The target is a BON domain-containing protein from Actinomycetota: MSDMANTAIDDRASAERVREHADELRAAAHEIGVTDVRLLDNGVVVVHSDDPGYRHVIALVGRARDIVGSYVHVITDDVPAAVGAPPL

The starting antibody Fv, numbered sequentially along each chain: VH: EVQLVESGGGLVQPGGSLRLSCAASGFTSDKYDDHWVRQAPGKGLEWVASISSDGGYTSYADSVKGRFTISADTSKNTAYLQMNSLRAEDTAVYYCARMDFDYDSDYYTFAFPYWGQGTLVTVSS VL: DIQMTQSPSSLSASVGDRVTITCRASQSVGDYGLAWYQQKPGKAPKLLIYSASRLQSGVPSRFSGSRSGTDFTLTISSLQPEDFATYYCQQFNSGLRWTFGQGTKVELK

The predicted pose of the binder on its target:
């Protein structure tokens, strides 16, 4: 655990770390206005957004970083990388 | 080779209007944000406005809100800044900048790796 | 909005010096939205560092970024003649608003 203390930037959160915070992440997503929160095996969070643009992705990255303690990558479900993500 | 080229700067009287353009070339991503950043003579950088590539989200600095409008024509890969009710304090070099969203990357950049060379707007009687 | 205060406002240094520039955020911010730029007179800014510590492609390794709490630091390990310029930090927040620090001018001593 402490061997990550020497990095100059947050490492990406593992899927296990993200899942430990699933309830808080779903609540944050709801407050921001995104739905259908999913998680890929590599720790990437997938959401559905009815709004055009990237503001919801950016907002959730910020909130998820505060919740999880490390960087959580977030994408929308309209990209190929999102295919097959099961519910968080 | 990617490039951003601003145009439309010039001399205008207070209360007047100008429209700036930012033509982009060589970019392959269809997911990006375009930004206007200005710099008054001898001063620092000031963010002005941003627009998402699909035109769906805009954001403005308080100093220009209600007077400036950012827009985009994605078919021309061009962003615009319509500046109305211009004031002396709007005198600056106006840069456009682009941030690409790469969903395949490990981290989003959230910074401006691409800049034009700027266009000068002078607001003077 | 988050304010970014740079220090010092200017400094004089010699080629070979270690230069440190600090940018302080008015409240707690994440690393993901913090960047550093170099600007030379008559030129557009050039991105040096993003995500507080990640080196932009093509930027020399003598540039580095770090964080301690709300203090973010740009370090030039051995100043070169081409490094005399003005440096800006930039913060991005979740409201899609961008804020630059006021700048630090690095001059030849």
């Amino acid at each position: 655990m402490s061997d990550m203390a020497n990095t100059a930037i947050d490492d990406r959160a593992s899927a296990e770390r993200v899942r430990e915070h699933a309830d808080e992440l779903r609540a944050a997503a709801h407050e921001i206005g995104v739905t259908d929160v999913r998680l890929l095996d590599n720790g990437v969070v997938v959401v559905h957004s009815d709004d055009p643009g990237y503001r919801h992705v950016i907002a959730l990255v910020g909130r998820a970083r505060d919740i999880v303690g490390s960087y959580v990558h977030v994408i929308t479900d309209d990209v190929p990388a999102a295919v097959g993500a099961p519910p968080l | 080779e990617v490039q951003l080229v601003e145009s439309g700067g010039g001399l205008v009287q207070p209360g007047g209007s100008l429209r700036l353009s930012c033509a982009a070339s060589g970019f392959t991503s269809d997911k990006y944000d375009d930004h206007w950043v200005r710099q008054a003579p001898g001063k620092g950088l000031e963010w002005v406005a941003s627009i998402s590539s699909d035109g769906g989200y805009t954001s403005y600095a308080d100093s220009v809100k209600g007077r400036f409008t950012i827009s985009a024509d994605t078919s021309k890969n061009t962003a615009y800044l319509q500046m109305n009710s211009l004031r002396a304090e709007d005198t600056a070099v106006y840069y456009c900048a682009r941030m690409d969203f790469d969903y395949d990357s490990d981290y989003y950049t959230f910074a401006f790796p691409y800049w034009g060379q700027g266009t000068l707007v002078t607001v003077s009687s | 909005d988050i304010q970014m205060t740079q220090s010092p406002s200017s400094l004089s240094a010699s080629v070979g010096d270690r230069v440190t520039i600090t940018c302080r955020a008015s409240q707690s911010v994440g690393d993901y939205g913090l960047a550093w730029y170099q600007q030379k007179p008559g030129k557009a800014p050039k991105l040096l560092i993003y995500s507080a510590s990640r080196l932009q492609s093509g930027v020399p390794s003598r540039f580095s970024g770090s964080r301690s709490g709300t203090d973010f630091t740009l370090t030039i390990s051995s100043l070169q003649p081409e490094d005399f310029a003005t440096y800006y930090c930039q913060q991005f927040n979740s409201g899609l608003r961008w804020t630059f620090g006021q700048g630090t001018k690095v001059e030849l001593k």

All structures and binding outcomes here are computed predictions, not measurements.

The first variant combines heavy K31->Y and Y103->D. K31, in CDR-H1, rests against target Y54 and forms a salt bridge with D78. Y103, in CDR-H3, packs against target I75 and V79 and hydrogen-bonds to H73 through its backbone. Is this a predicted improvement or a regression from the starting design? A large regression. The model cannot place the binder reliably. Losing the charge pair and putting an acid beside hydrophobic residues could each hurt, but their effects cannot be separated here.

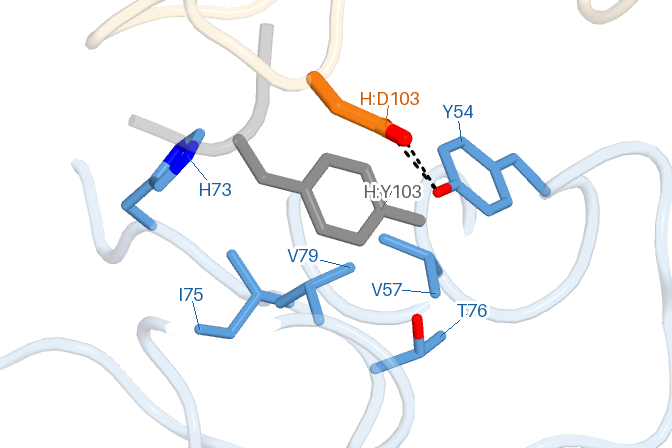
Heavy Y103->D, with the old side chain gray, the new one orange, and target residues including H73, I75 and V79 blue. Throughout, dashed lines are the polar contacts of just the one model drawn; the description keeps to bonds found in a majority of the models.

Heavy S105, in CDR-H3, makes a backbone hydrogen bond to target H73. Is predicted binding weaker or stronger with S105->N? Weaker. No dependable pose emerges. Asparagine can make the same backbone bond, so the contacts do not explain the loss.

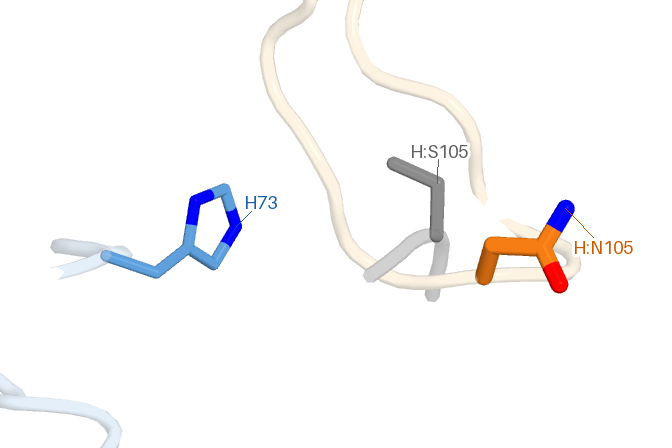
Heavy S105->N beside target H73.

Heavy D54, in CDR-H2, touches target P52 and hydrogen-bonds to the backbone of G53. Does D54->S leave predicted binding unchanged? No, it goes up, and this variant becomes the current lead. Serine keeps the P52 contact and hydrogen-bonds to target D51, while heavy Y57 gains contacts with D51 and H56. A small, neutral hydroxyl probably suits this acidic neighbor better than another negative charge does.

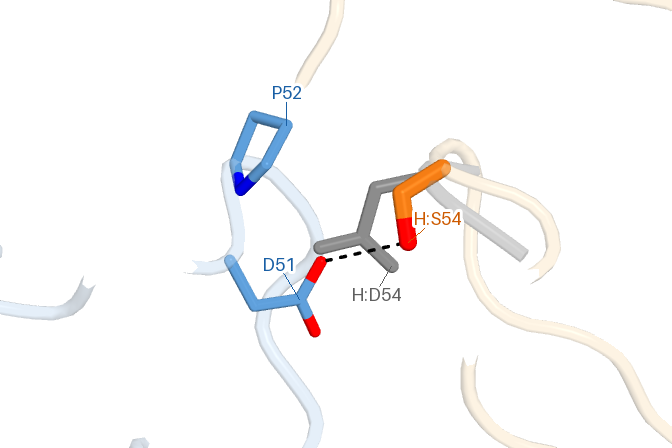
Heavy D54->S near target D51 and P52, with the old binder overlaid on the new pose.

Heavy S105->R puts a long, positive side chain where serine's backbone bonds to target H73. Does the model see an improvement or a regression from the current lead? A large regression. Arginine finds no stable partner and the binder shifts, pulling heavy F101 off target I58 and heavy Y103 off H73 and I75. Its bulk or charge may be incompatible with the way this loop sits.

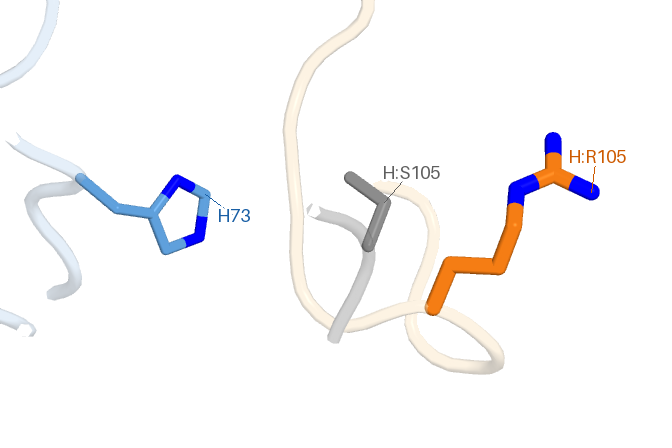
Heavy S105->R beside target H73.

Heavy Y108, in CDR-H3, lies against target Y54, V57 and H73. Its backbone bonds to Y71, and its side chain to the backbone of V74. Weaker or stronger, by prediction, with Y108->E? Much weaker, and the model settles on no reliable pose. Glutamate probably cannot replace a ring that both fills a partly hydrophobic site and offers a hydrogen bond.

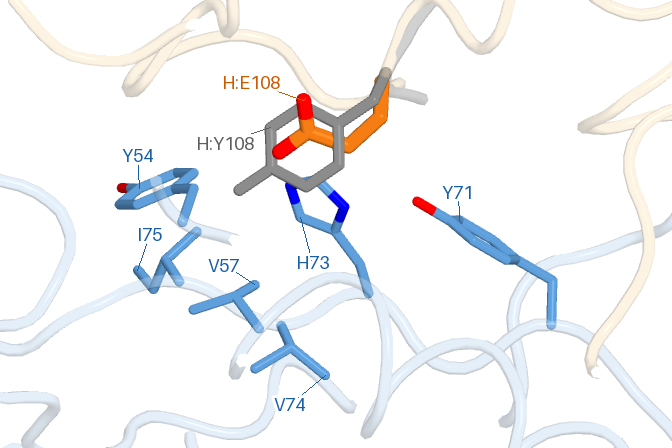
Heavy Y108->E among target Y54, V57, Y71, H73 and V74.

Heavy Y108->N changes the same tyrosine, now together with light L96->G, which removes a CDR-L3 side chain resting on target I58. Is computed binding unchanged? No, it falls sharply. Asparagine only grazes target Y71 and H73, glycine holds no lasting contact, and heavy Y103 loses its bond to H73. Both substitutions give up packing surface, a likely cause, though neither can be blamed alone.

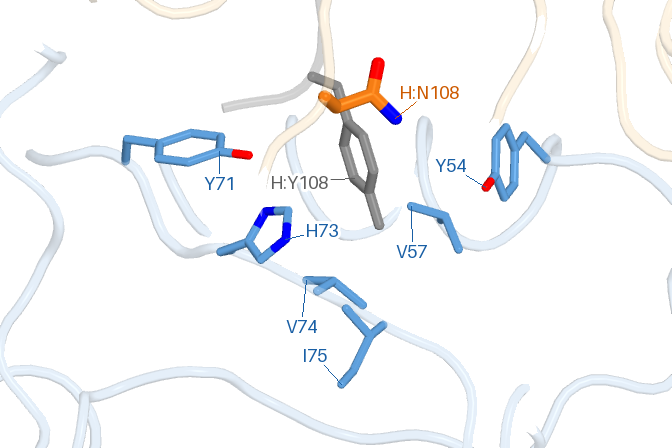
Heavy Y108->N among target Y54, V57, Y71, H73 and V74.

Heavy D33, in CDR-H1, only brushes target Y54, R55 and I58. Is D33->Q expected to be an improvement or a regression? An improvement, and it joins D54->S in the current lead. Glutamine packs against target G53 and hydrogen-bonds to its backbone, while neighboring heavy Y32 gains a backbone bond with P52. The longer, neutral amide seems to reach a partner that aspartate does not.

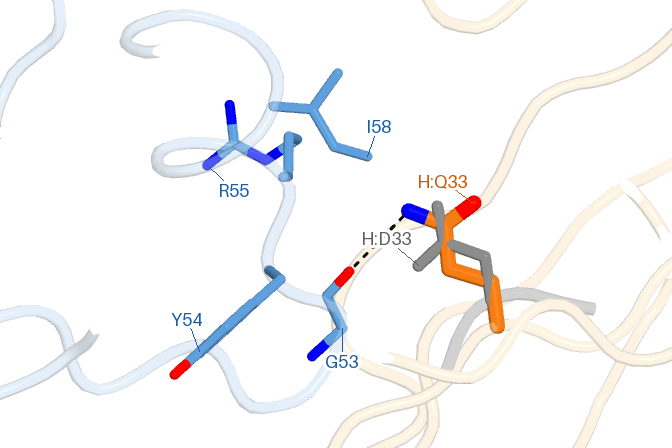
Heavy D33->Q near target G53, Y54, R55 and I58.

Heavy K31 now touches target P52 and Y54 and still pairs with D78. Does K31->D make modelled binding weaker or stronger? Much weaker. Aspartate packs against Y54 and hydrogen-bonds to it, but the salt bridge disappears, as does the backbone bond from heavy Y32 to target P52. Replacing attraction to D78 with repulsion probably outweighs the new bond.

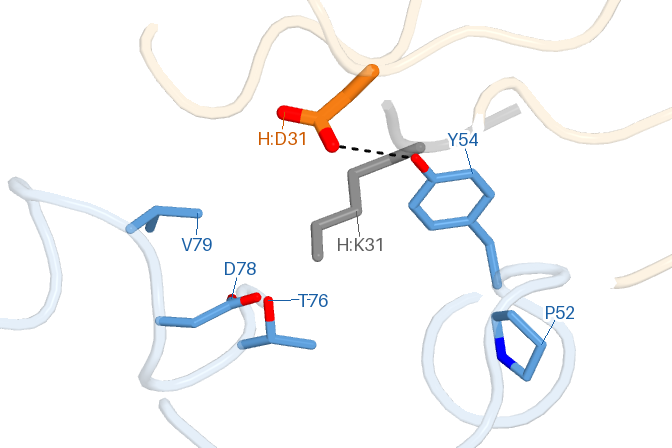
Heavy K31->D near target P52, Y54 and D78.

Heavy D106->S and Y108->W arrive together in CDR-H3. D106 forms a salt bridge with target R12, while Y108 contacts Y54 and H73 and bonds to Y71 and V74. Does predicted binding stay the same? No, it drops steeply. Serine merely skims target H73, I75 and A81, and tryptophan retains only the Y54 contact. The lost charge, a ring too large for the site, or both could be responsible.

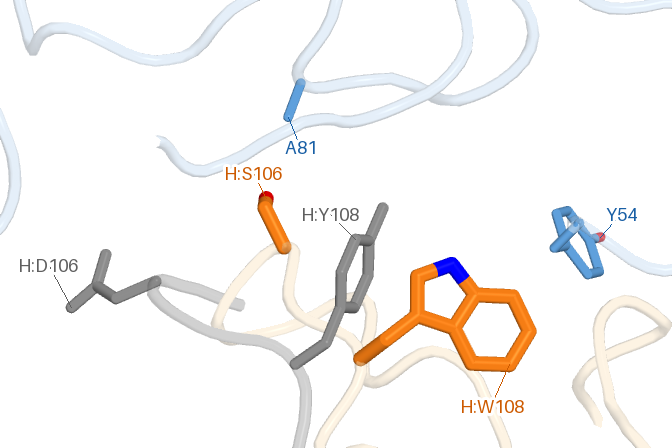
Heavy Y108->W and D106->S with target Y54 and A81, the old binder overlaid on the new pose.

Light Y32, in CDR-L1, packs against target V61, R65 and Y71, and light L96 against R55 and I58. Are Y32->F and L96->I together a predicted improvement or a regression? Neither; the variant performs on par, and the current lead stays. Phenylalanine keeps the tyrosine's contacts and adds G62, while isoleucine only just reaches R55. Unless the effects cancel, neither the hydroxyl nor the exact shape of the leucine matters much.

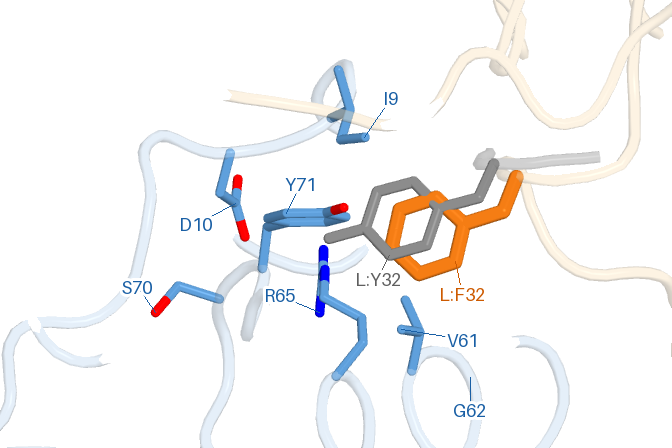
Light Y32->F near target V61, G62, R65 and Y71.

Heavy S105->D alters the residue whose backbone bonds to target H73, and light Y32->N replaces the ring lying on V61, R65 and Y71. Is the pair computed to bind more weakly or more strongly? Neither, so it is not kept. Aspartate preserves the H73 bond, while asparagine makes only faint contact. The light-chain ring appears dispensable, although compensation is possible. The contacts do not explain why heavy position 105 accepts aspartate here but not the similarly sized asparagine earlier.

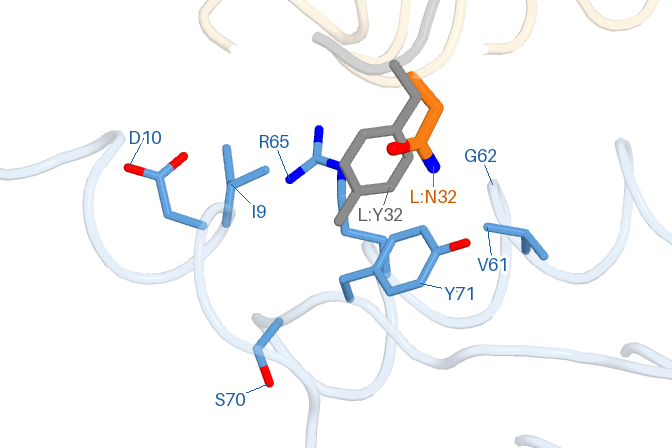
Light Y32->N near target V61, G62, R65 and Y71.

Heavy F101, in CDR-H3, packs against target Y54 and I58. Does F101->S leave expected binding unchanged? No, it goes down a great deal, and the binder's placement becomes uncertain. A small polar side chain probably leaves the hydrophobic surface of those residues uncovered.

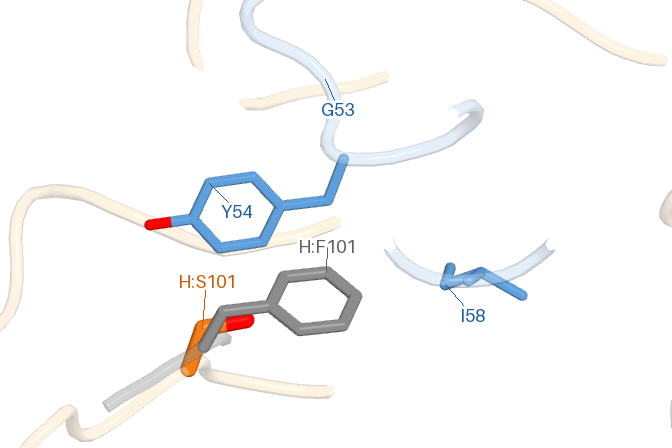
Heavy F101->S near target G53, Y54 and I58.

Heavy D106->N keeps nearly the same shape but removes the charge that pairs with target R12. Is that an improvement or a regression in the model? A large regression. Asparagine instead touches target A81 and bonds through its backbone to H73, and light R54 loses its bond to the backbone of target D10. This single substitution suggests that a negative charge helps hold the loop near R12.

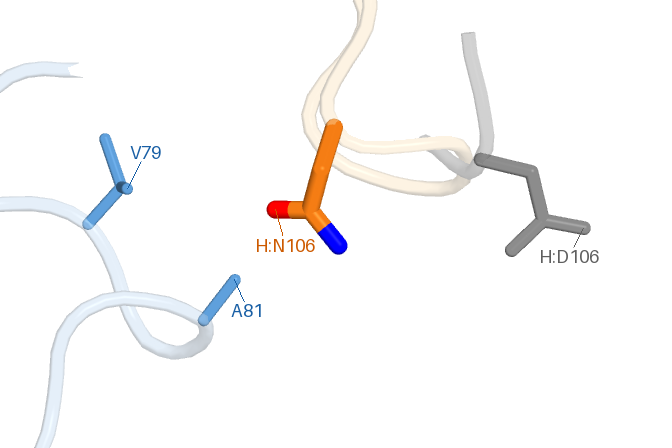
Heavy D106->N near target V79 and A81, with the old binder overlaid on the new pose.

Heavy F110, in CDR-H3, sits against I58 and V61 on a target helix. Is predicted binding weaker or stronger when F110->Y adds a hydroxyl? Weaker. Tyrosine trades those contacts for packing and a hydrogen bond with target Y71. Heavy Y103 and Y108 lose their backbone bonds to H73 and Y71, respectively. Accommodating the hydroxyl appears to disturb the rest of the loop.

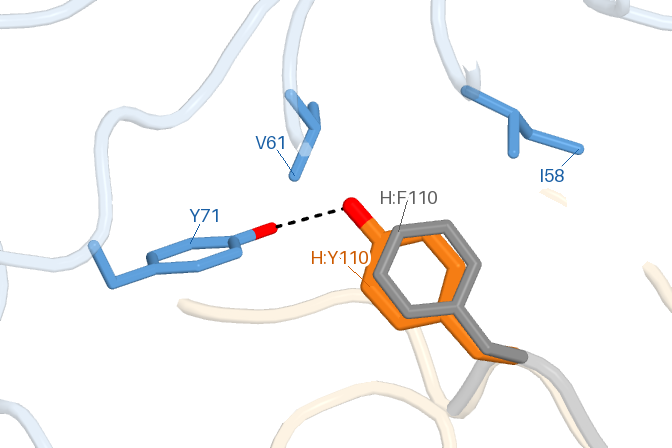
Heavy F110->Y near target I58, V61 and Y71.

Heavy S53, in CDR-H2, hydrogen-bonds to the backbone of target P52. Does S53->F leave modelled binding unchanged? Yes, roughly, and the current lead stands. The ring hardly touches P52, and nearby CDR-H1 contacts loosen, while light R54 gains packing against target D10. The serine's bond seems to contribute little, and the added bulk finds nothing to fill.

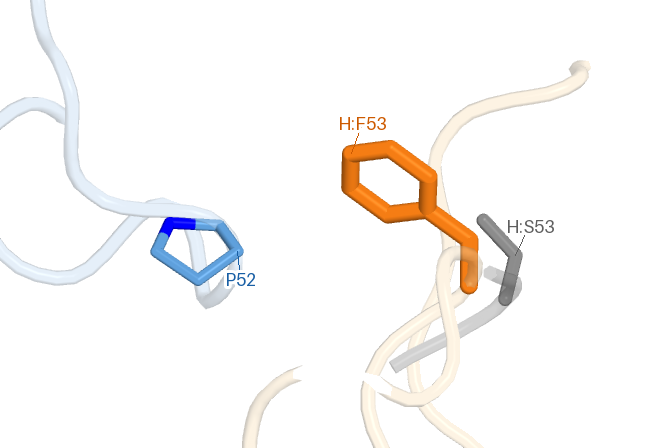
Heavy S53->F beside target P52, with the old binder overlaid on the new pose.

Heavy D106->E lengthens the acid paired with target R12, and light F92->I replaces a CDR-L3 ring resting on target I58. Is the combination a predicted improvement or a regression? An improvement, and both substitutions enter the current lead. Glutamate bonds to R12 through its backbone, with no salt bridge modelled, and isoleucine scarcely meets I58. Heavy S52 and S53 gain hydrogen bonds to the target's P52 backbone and Y54, respectively. Keeping the negative charge while CDR-H2 settles differently may help, but neither substitution can be credited alone.

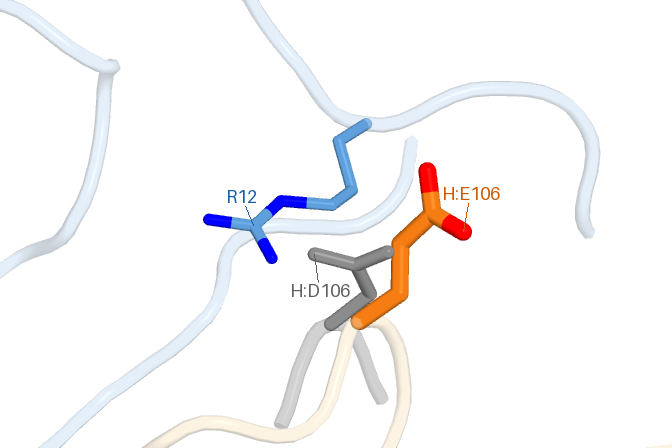
Heavy D106->E beside target R12.

Light Y32 still lies against target V61, R65 and Y71. Weaker or stronger, in the prediction, with Y32->I? Neither, and the current lead is retained. Isoleucine packs against target G62 and R65, and the distant salt bridge between heavy K31 and target D78 drops out. With phenylalanine and asparagine also tolerated in paired variants, this position seems to demand little. The K31 result also suggests that avoiding repulsion from D78 matters more than keeping that bridge.

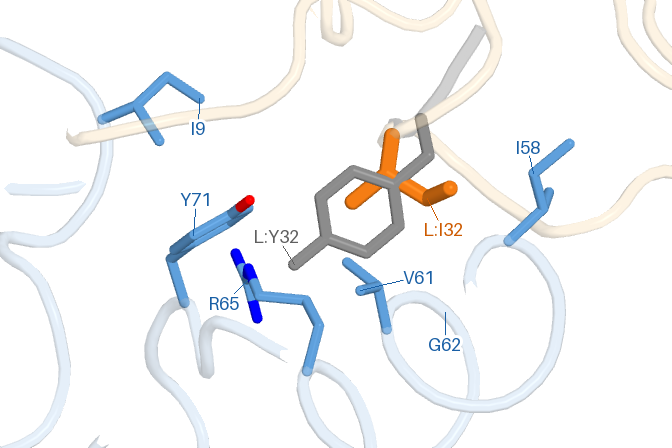
Light Y32->I near target V61, G62, R65 and Y71.

The best design overall carries heavy D33->Q, D54->S and D106->E with light F92->I, and is predicted to bind far better than the start, with a confidently modelled interface: VH: EVQLVESGGGLVQPGGSLRLSCAASGFTSDKYQDHWVRQAPGKGLEWVASISSSGGYTSYADSVKGRFTISADTSKNTAYLQMNSLRAEDTAVYYCARMDFDYDSEYYTFAFPYWGQGTLVTVSS VL: DIQMTQSPSSLSASVGDRVTITCRASQSVGDYGLAWYQQKPGKAPKLLIYSASRLQSGVPSRFSGSRSGTDFTLTISSLQPEDFATYYCQQINSGLRWTFGQGTKVELK

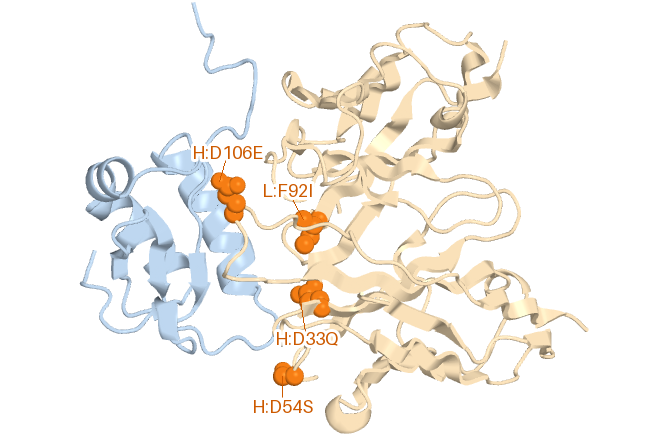
The final complex, with the target pale blue, the binder pale orange and side chains that differ from the start as orange spheres.

The predictions favor an interface carried by CDR-H3. Phenylalanines at heavy 101 and 110 cover target Y54, I58 and V61, and tyrosine at heavy 108 packs against V57, V61 and H73 while bonding to the backbone of V74. Heavy Y103 lies along target I75, T76 and V79, and heavy Y107 against R12 and Y71, though neither is tested alone. Backbone bonds to target H73 and Y71 accompany the better designs.

Around this core, the model prefers an acid at heavy 106 near target R12, lysine at heavy 31 near D78, and neutral polar residues, glutamine at heavy 33 and serine at heavy 54, along the target's D51 to G53 loop. Light 32 and heavy 53 appear permissive. The predictions argue against replacing the central rings with small or charged residues, adding a hydroxyl at heavy 110, using arginine or asparagine at heavy 105, neutralizing heavy 106, or placing an acid at heavy 31.